The target is an archaeal Roadblock/LC7 domain-containing protein.

Target sequence: MEEFVVSDLAKMVNVKNAAMLDDNGFIIAAQPDDKKTKNMLAKLAEIHYISNEFQQTSIITETLILIVNRLTGGNTLIVGCDSNSNLGLVRQEIDSAVSRLDSYLQSKQR

Starting minibinder sequence: NKKYKVSKILLGLEKDDGKIYLVAYAFDSNGKPKMSIAASLKSGKFDKKQRKAPVKMLKKAVKIFDELQ

The two are predicted to dock like this:
Amino acid sequence: MEEFVVSDLAKMVNVKNAAMLDDNGFIIAAQPDDKKTKNMLAKLAEIHYISNEFQQTSIITETLILIVNRLTGGNTLIVGCDSNSNLGLVRQEIDSAVSRLDSYLQSKQR
Amino acid sequence: NKKYKVSKILLGLEKDDGKIYLVAYAFDSNGKPKMSIAASLKSGKFDKKQRKAPVKMLKKAVKIFDELQ
């Protein structure tokens, strides 16, 4: 599921990269899956980890938009987009993906 | 030119798709926006401690962004 969601998000027109991290901060799925991209995304995820109260952090710069989500079970979804992206549209797509992942994870628990 | 030259940080609220975001905005000395950090809770109240967190996130982001350049 994780690999499929990451791959699907990375196919969006304005998405450059995506990754999922476990509760220890290790990447469990990434697209592209090269070491440089994974290391960059893991480092940028540290911004979100400064506070554990927030469900979503958006980082908007002149060169990129980064959207980071806390998932059920402690995993983290991180998505990198072009700086010219429609932030509202990208958030809606990511929120939909997060909702599907959370529903899947909850359905496995009794 | 490696250092991010942030001279002012403002804190605000934004609403998007029914969600409330606490936002920290960074500007240079000319007033040009350089970066923002928007954070949301699962449910909508922020206490005083939480309101400072986006500023901490923004300062961390500036450091990481400088290192990546």

Nothing here is measured: all structures and effects on binding are computed predictions.

## Round 1: K34F

The K34F variant is predicted to bind the target more tightly than the starting sequence. On the binder's third strand, K34 lies against target E62 and forms a salt bridge with it, whereas F34 only grazes target I60, T61 and E62. An ion pair is lost with little in its place, so the contacts do not explain the gain. K34F enters the parent sequence, on which the next replacement is made.

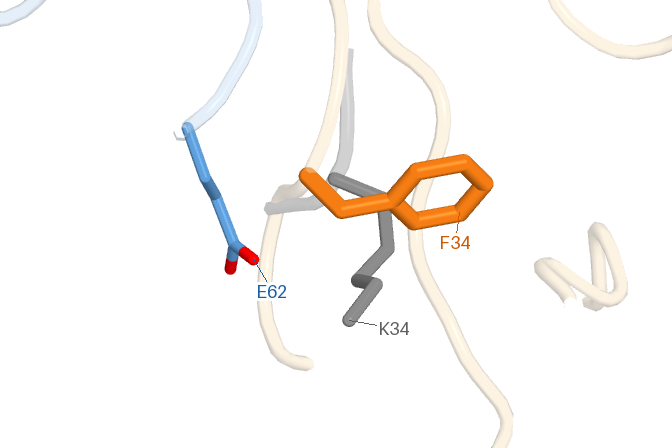
K34F is shown with the old side chain in gray, the new one in orange and target E62 in blue. In every panel, a dashed line is a polar contact in that particular model; the description keeps to bonds found in a majority of the models.

## Round 2: A61M

Carrying A61M, the modelled complex appears less stable than that of the parent sequence. A61, on the binder's helix, rests against target I47. Methionine also reaches target L44 and I59, but binder K60 and I64 lose contact with target I47, and binder Y21 loses its hydrogen bond to target Q56. The longer side chain probably crowds a closely fitted region. Alanine is retained.

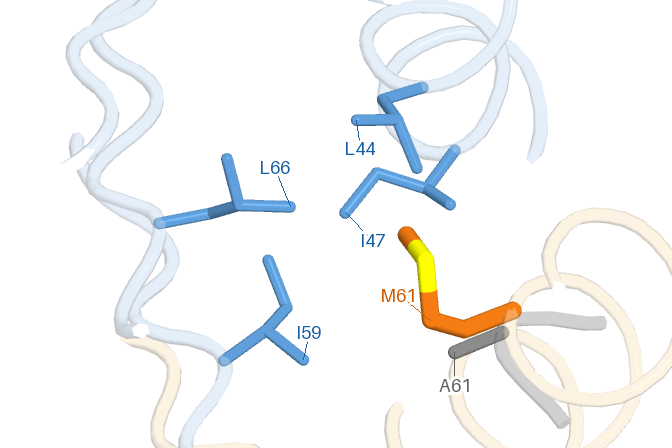
A61M is shown with target L44, I47, I59 and L66.

## Round 3: A39L

With A39L engineered into the binder, the target is expected to find it a tighter partner. On the third strand, A39 contacts only target F54, while L39 spans target F54 and T57. Binder I37 also gains contact with target T57. Leucine plausibly fills space that a methyl group leaves open, outweighing the loss of the Y21 hydrogen bond and of contacts from binder Q50 and P54 to target E53 and F54, respectively. The parent sequence becomes K34F/A39L.

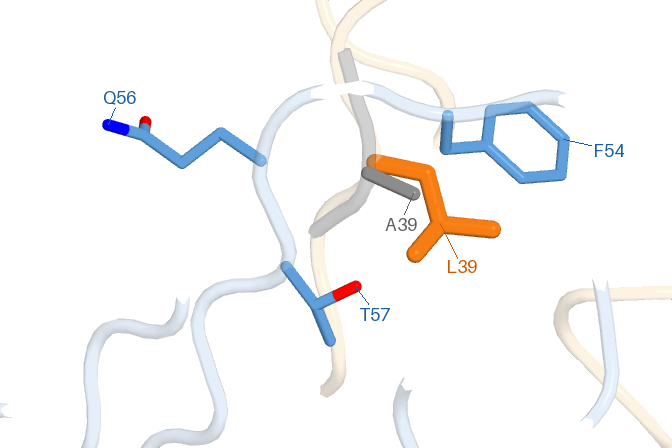
A39L is shown with target F54, Q56 and T57.

## Round 4: L41N

The L41N variant should, by prediction, bind more tightly than the parent sequence. In the loop after the third strand, L41 leans on target F54, while N41 merely brushes target E53 and Q55. Elsewhere, binder F46 now meets target F54, binder Q50 regains target E53, and binder M35 reaches target I59. The benefit may be indirect, with a small polar loop residue letting other side chains settle against the target. The parent sequence becomes K34F/A39L/L41N.

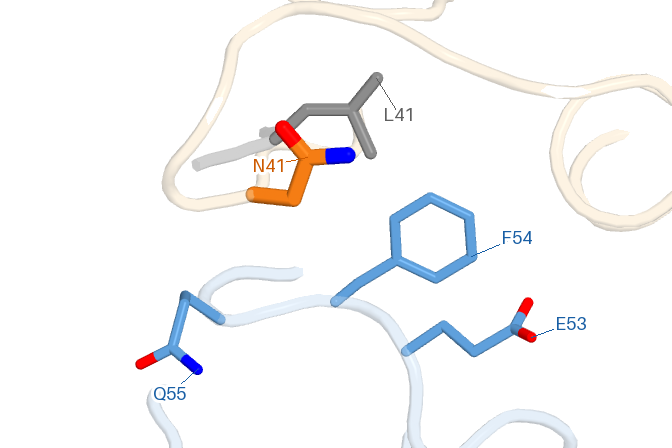
L41N is shown with target E53, F54 and Q55.

## Round 5: Y21D

With Y21D, the computed complex appears less stable than that of the parent sequence. Y21, on the binder's second strand, lies against target R91. Aspartate substitutes a salt bridge, and binder S40 gains a hydrogen bond to the same arginine. These polar interactions may not repay the lost aromatic surface and the cost of stripping water from a carboxylate. Tyrosine stays.

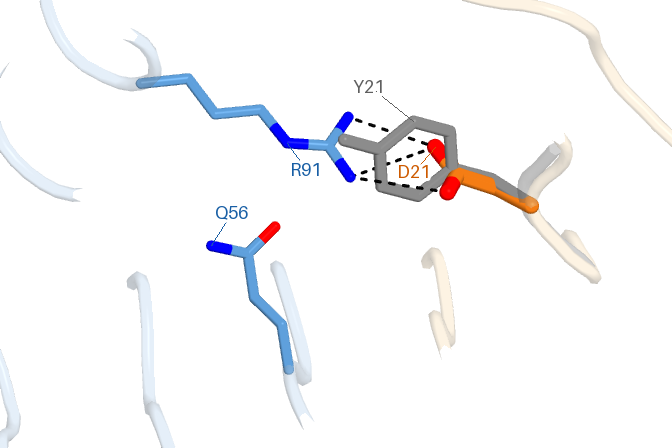
Y21D is shown with target Q56 and R91.

## Round 6: L39M

If L39M is introduced, the binder is predicted to become a looser partner for the target. Methionine touches target F54 and T57 as leucine does, but binder M57 parts from target H48 and binder A61 from target I59. Since leucine also outperforms alanine, its branched shape may fill this site while keeping the binder's helix seated better than a flexible, unbranched chain does. Leucine is retained.

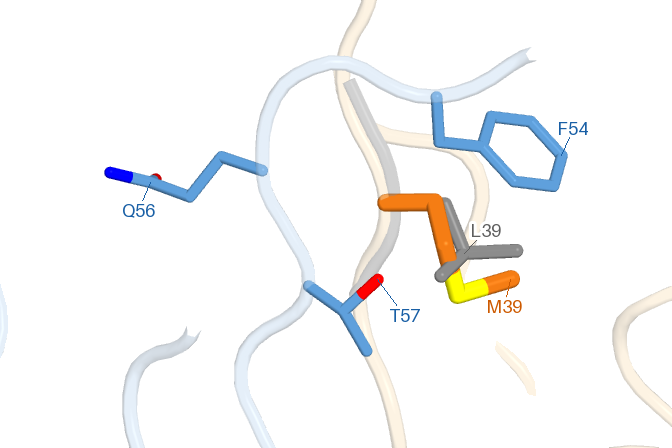
L39M is shown with target F54, Q56 and T57.

## Round 7: Q50S

The Q50S variant is expected to bind about as well as the parent sequence. Q50, on the binder's helix, contacts target E53 and F54, which the shorter serine scarcely reaches. Binder M57 gains contact with target T57. Either the glutamine contributes little or this adjustment offsets its loss. The replacement is not kept.

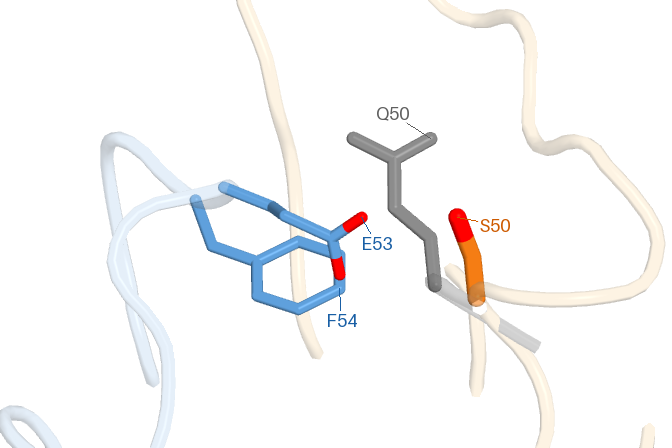
Q50S is shown with target E53 and F54.

## Round 8: S29K

Carrying S29K, the modelled complex appears about as stable as that of the parent sequence. Neither side chain at this binder loop position makes a persistent contact with the target, which is consistent with the neutral result. Binder K60 comes near the similarly charged target K43 without an evident net penalty. Serine stays.

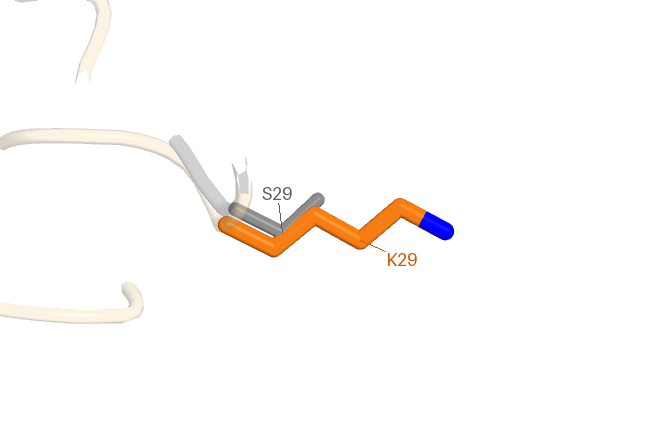
S29K is shown, with no target residue close enough to be drawn.

## Round 9: P54A

Engineering P54A into the binder leaves its predicted affinity essentially unchanged. In this background, neither proline nor alanine at this helical position steadily engages the target, and neighbouring binder A53 loses contact with target F54. Alanine generally suits a helix better than proline, but no binding advantage emerges. The replacement is not carried forward.

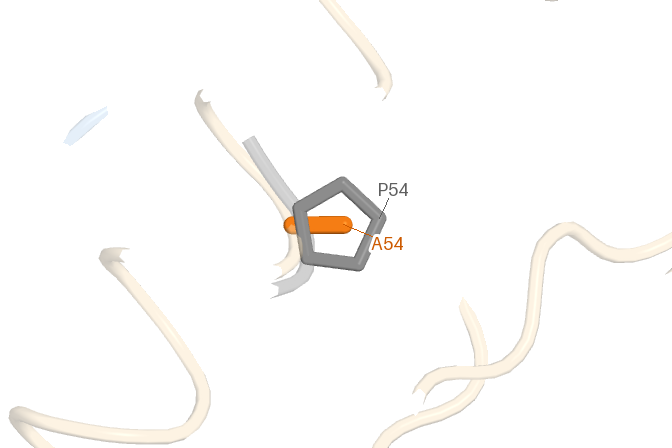
P54A is shown, with no target residue near enough to be drawn.

## Round 10: I64V

The I64V variant is predicted to bind about as tightly as the parent sequence. From the binder's helix, both side chains contact target K43, L44 and I47, and in the variant binder F65 also reaches target I59. Valine is one carbon smaller but still branched and nonpolar, which seems sufficient for this patch. Isoleucine is retained.

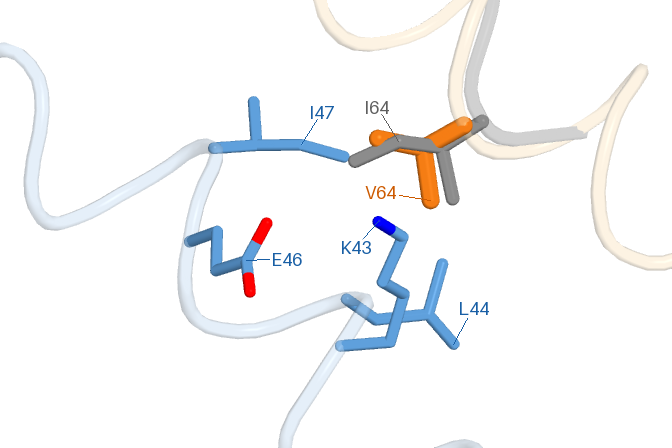
I64V is shown with target K43, L44, E46 and I47.

## Round 11: A61M

With A61M, now added to K34F/A39L/L41N, the computed complex appears less stable than that of the parent sequence. Here A61 already touches target I47 and I59. Methionine adds target L44, but binder I64 again loses target I47, and binder M57 loses target H48. A penalty in both backgrounds supports the inference that extra bulk here displaces neighbouring helix residues. Alanine stays.

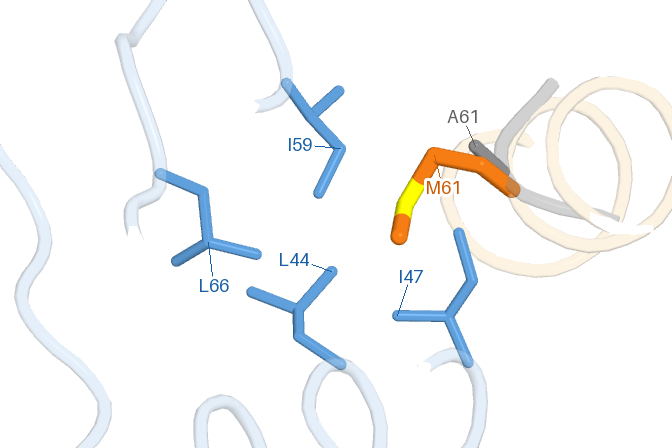
A61M is shown with target L44, I47, I59 and L66.

## Round 12: S36T

If S36T is introduced, the target is expected to find the binder a largely unchanged partner. S36, on the third strand, forms a main-chain hydrogen bond with target I60. Threonine preserves it and adds side-chain contact with that residue, while contact with target I59 passes from binder A61 to binder F65. Despite threonine's general preference for strands, there is no net gain, and serine is retained.

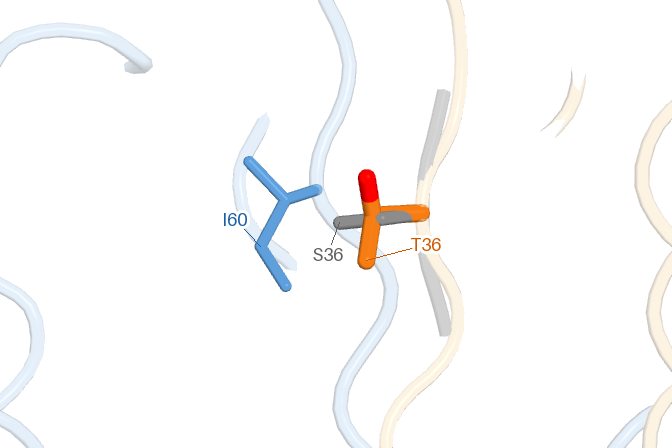
S36T is shown with target I60.

## Round 13: S36K

The S36K variant should roughly match the parent sequence in predicted binding. Lysine keeps the main-chain bond to target I60 and lays its side chain against that residue. Binder L22 gains target F54, binder Y4 loses its hydrogen bond to target E62, and binder F65 again replaces A61 against target I59. Strand pairing relies on the backbone, which may explain why a long, charged residue is tolerated. The replacement is not kept.

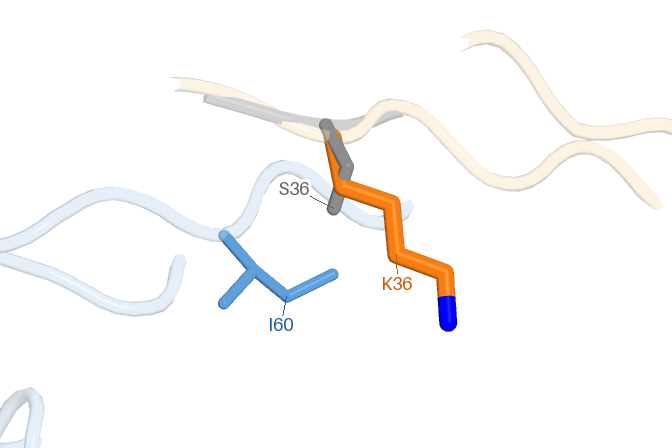
S36K is shown with target I60.

## Round 14: K19R

Carrying K19R, the modelled complex appears about as stable as that of the parent sequence. On the binder's second strand, lysine and arginine each form a salt bridge with target D95, so the interaction changes little in kind. Binder A61 loses contact with target I59 at no apparent cost. Lysine stays.

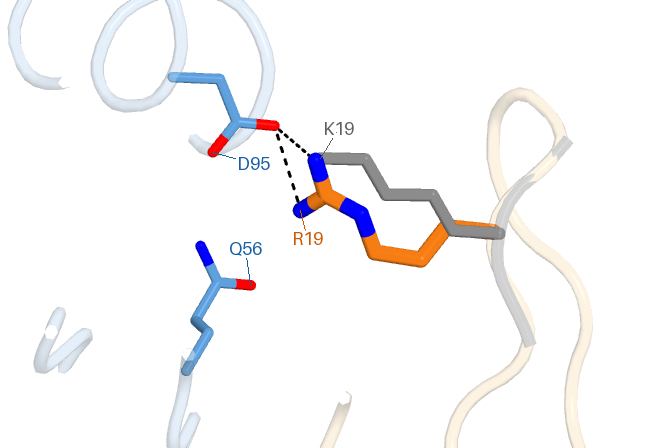
K19R is shown with target Q56 and D95.

## Round 15: S36L

With S36L engineered in, the binder is predicted to remain a comparable partner. Leucine retains the backbone pairing with target I60 and adds nonpolar contact there. As with lysine, binder Y4 loses its hydrogen bond to target E62, and binder F65 takes over target I59 from binder A61. Polar, charged and hydrophobic residues thus fare alike, suggesting that position 36 contributes mainly through its backbone. Serine is retained.

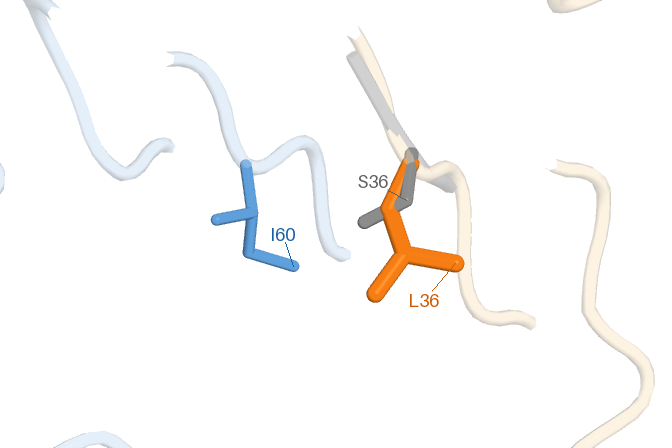
S36L is shown with target I60.

## Round 16: K19E

The K19E variant is expected to bind about as well as the parent sequence. Reversing the charge removes the salt bridge to target D95 and leaves E19 without a lasting target contact. Together with K19R, this suggests that the ion pair contributes little, as is common where water competes for charged groups. The replacement is not carried forward.

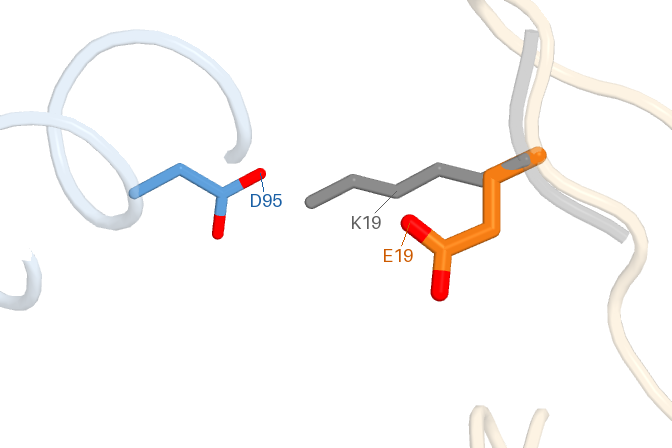
K19E is shown with target D95.

## Round 17: L68V

With L68V, the computed complex appears about as stable as that of the parent sequence. Near the end of the binder's helix, L68 contacts target M40 and L44, whereas V68 contacts target M40 and K43. Binder F65 gains target I59 as binder A61 loses it. Binder Q69 forms a hydrogen bond to target T63, while binder K60 loses its salt bridge to target E46. These changes may roughly cancel, and leucine stays.

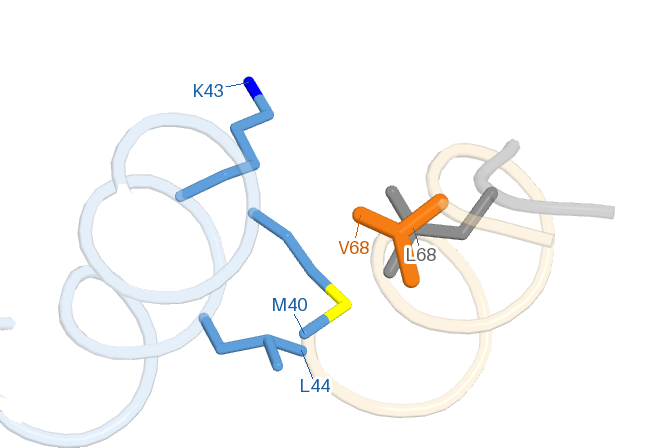
L68V is shown with target M40, K43 and L44.

## Final design and interface preferences

The highest-ranked design is K34F/A39L/L41N, which is predicted to bind far better than the starting sequence and has a confidently modelled interface.

Final sequence: NKKYKVSKILLGLEKDDGKIYLVAYAFDSNGKPFMSIALSNKSGKFDKKQRKAPVKMLKKAVKIFDELQ

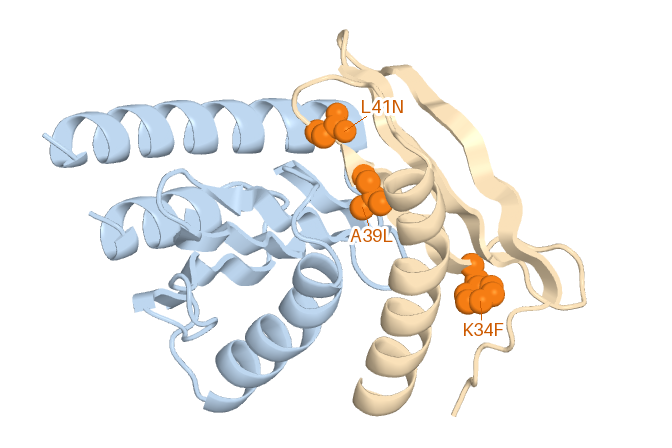
The final complex is shown with the target in pale blue, the binder in pale orange and the K34F/A39L/L41N side chains as orange spheres.

The predictions favor a binder that pairs a strand with the target's strand and covers the adjoining nonpolar surface with a helix. Binder S36, A38 and S40 supply backbone hydrogen bonds to target I60, S58, Q56 and Q55, while the hydrophobic binder residues M35, I37 and L39 cover target T61, I59, T57 and F54. Leucine is preferred to alanine or methionine at binder position 39. At the flanks of this segment, phenylalanine is favored over lysine at 34 and asparagine over leucine at 41, although neither makes much direct contact.

On the binder's helix, the nonpolar M57, A61, I64, F65 and L68 meet a surface centred on target L44 and I47. Position 61 is best kept small, whereas 64 and 68 each accept valine. On the second strand, tyrosine at binder position 21 suits target R91 better than aspartate does.

The replacements tried at binder positions 19, 29, 36, 50 and 54 make little difference to predicted binding. Those to avoid are methionine at 39 or 61, where nearby helix contacts are lost, and aspartate at 21, which trades an aromatic contact for a salt bridge.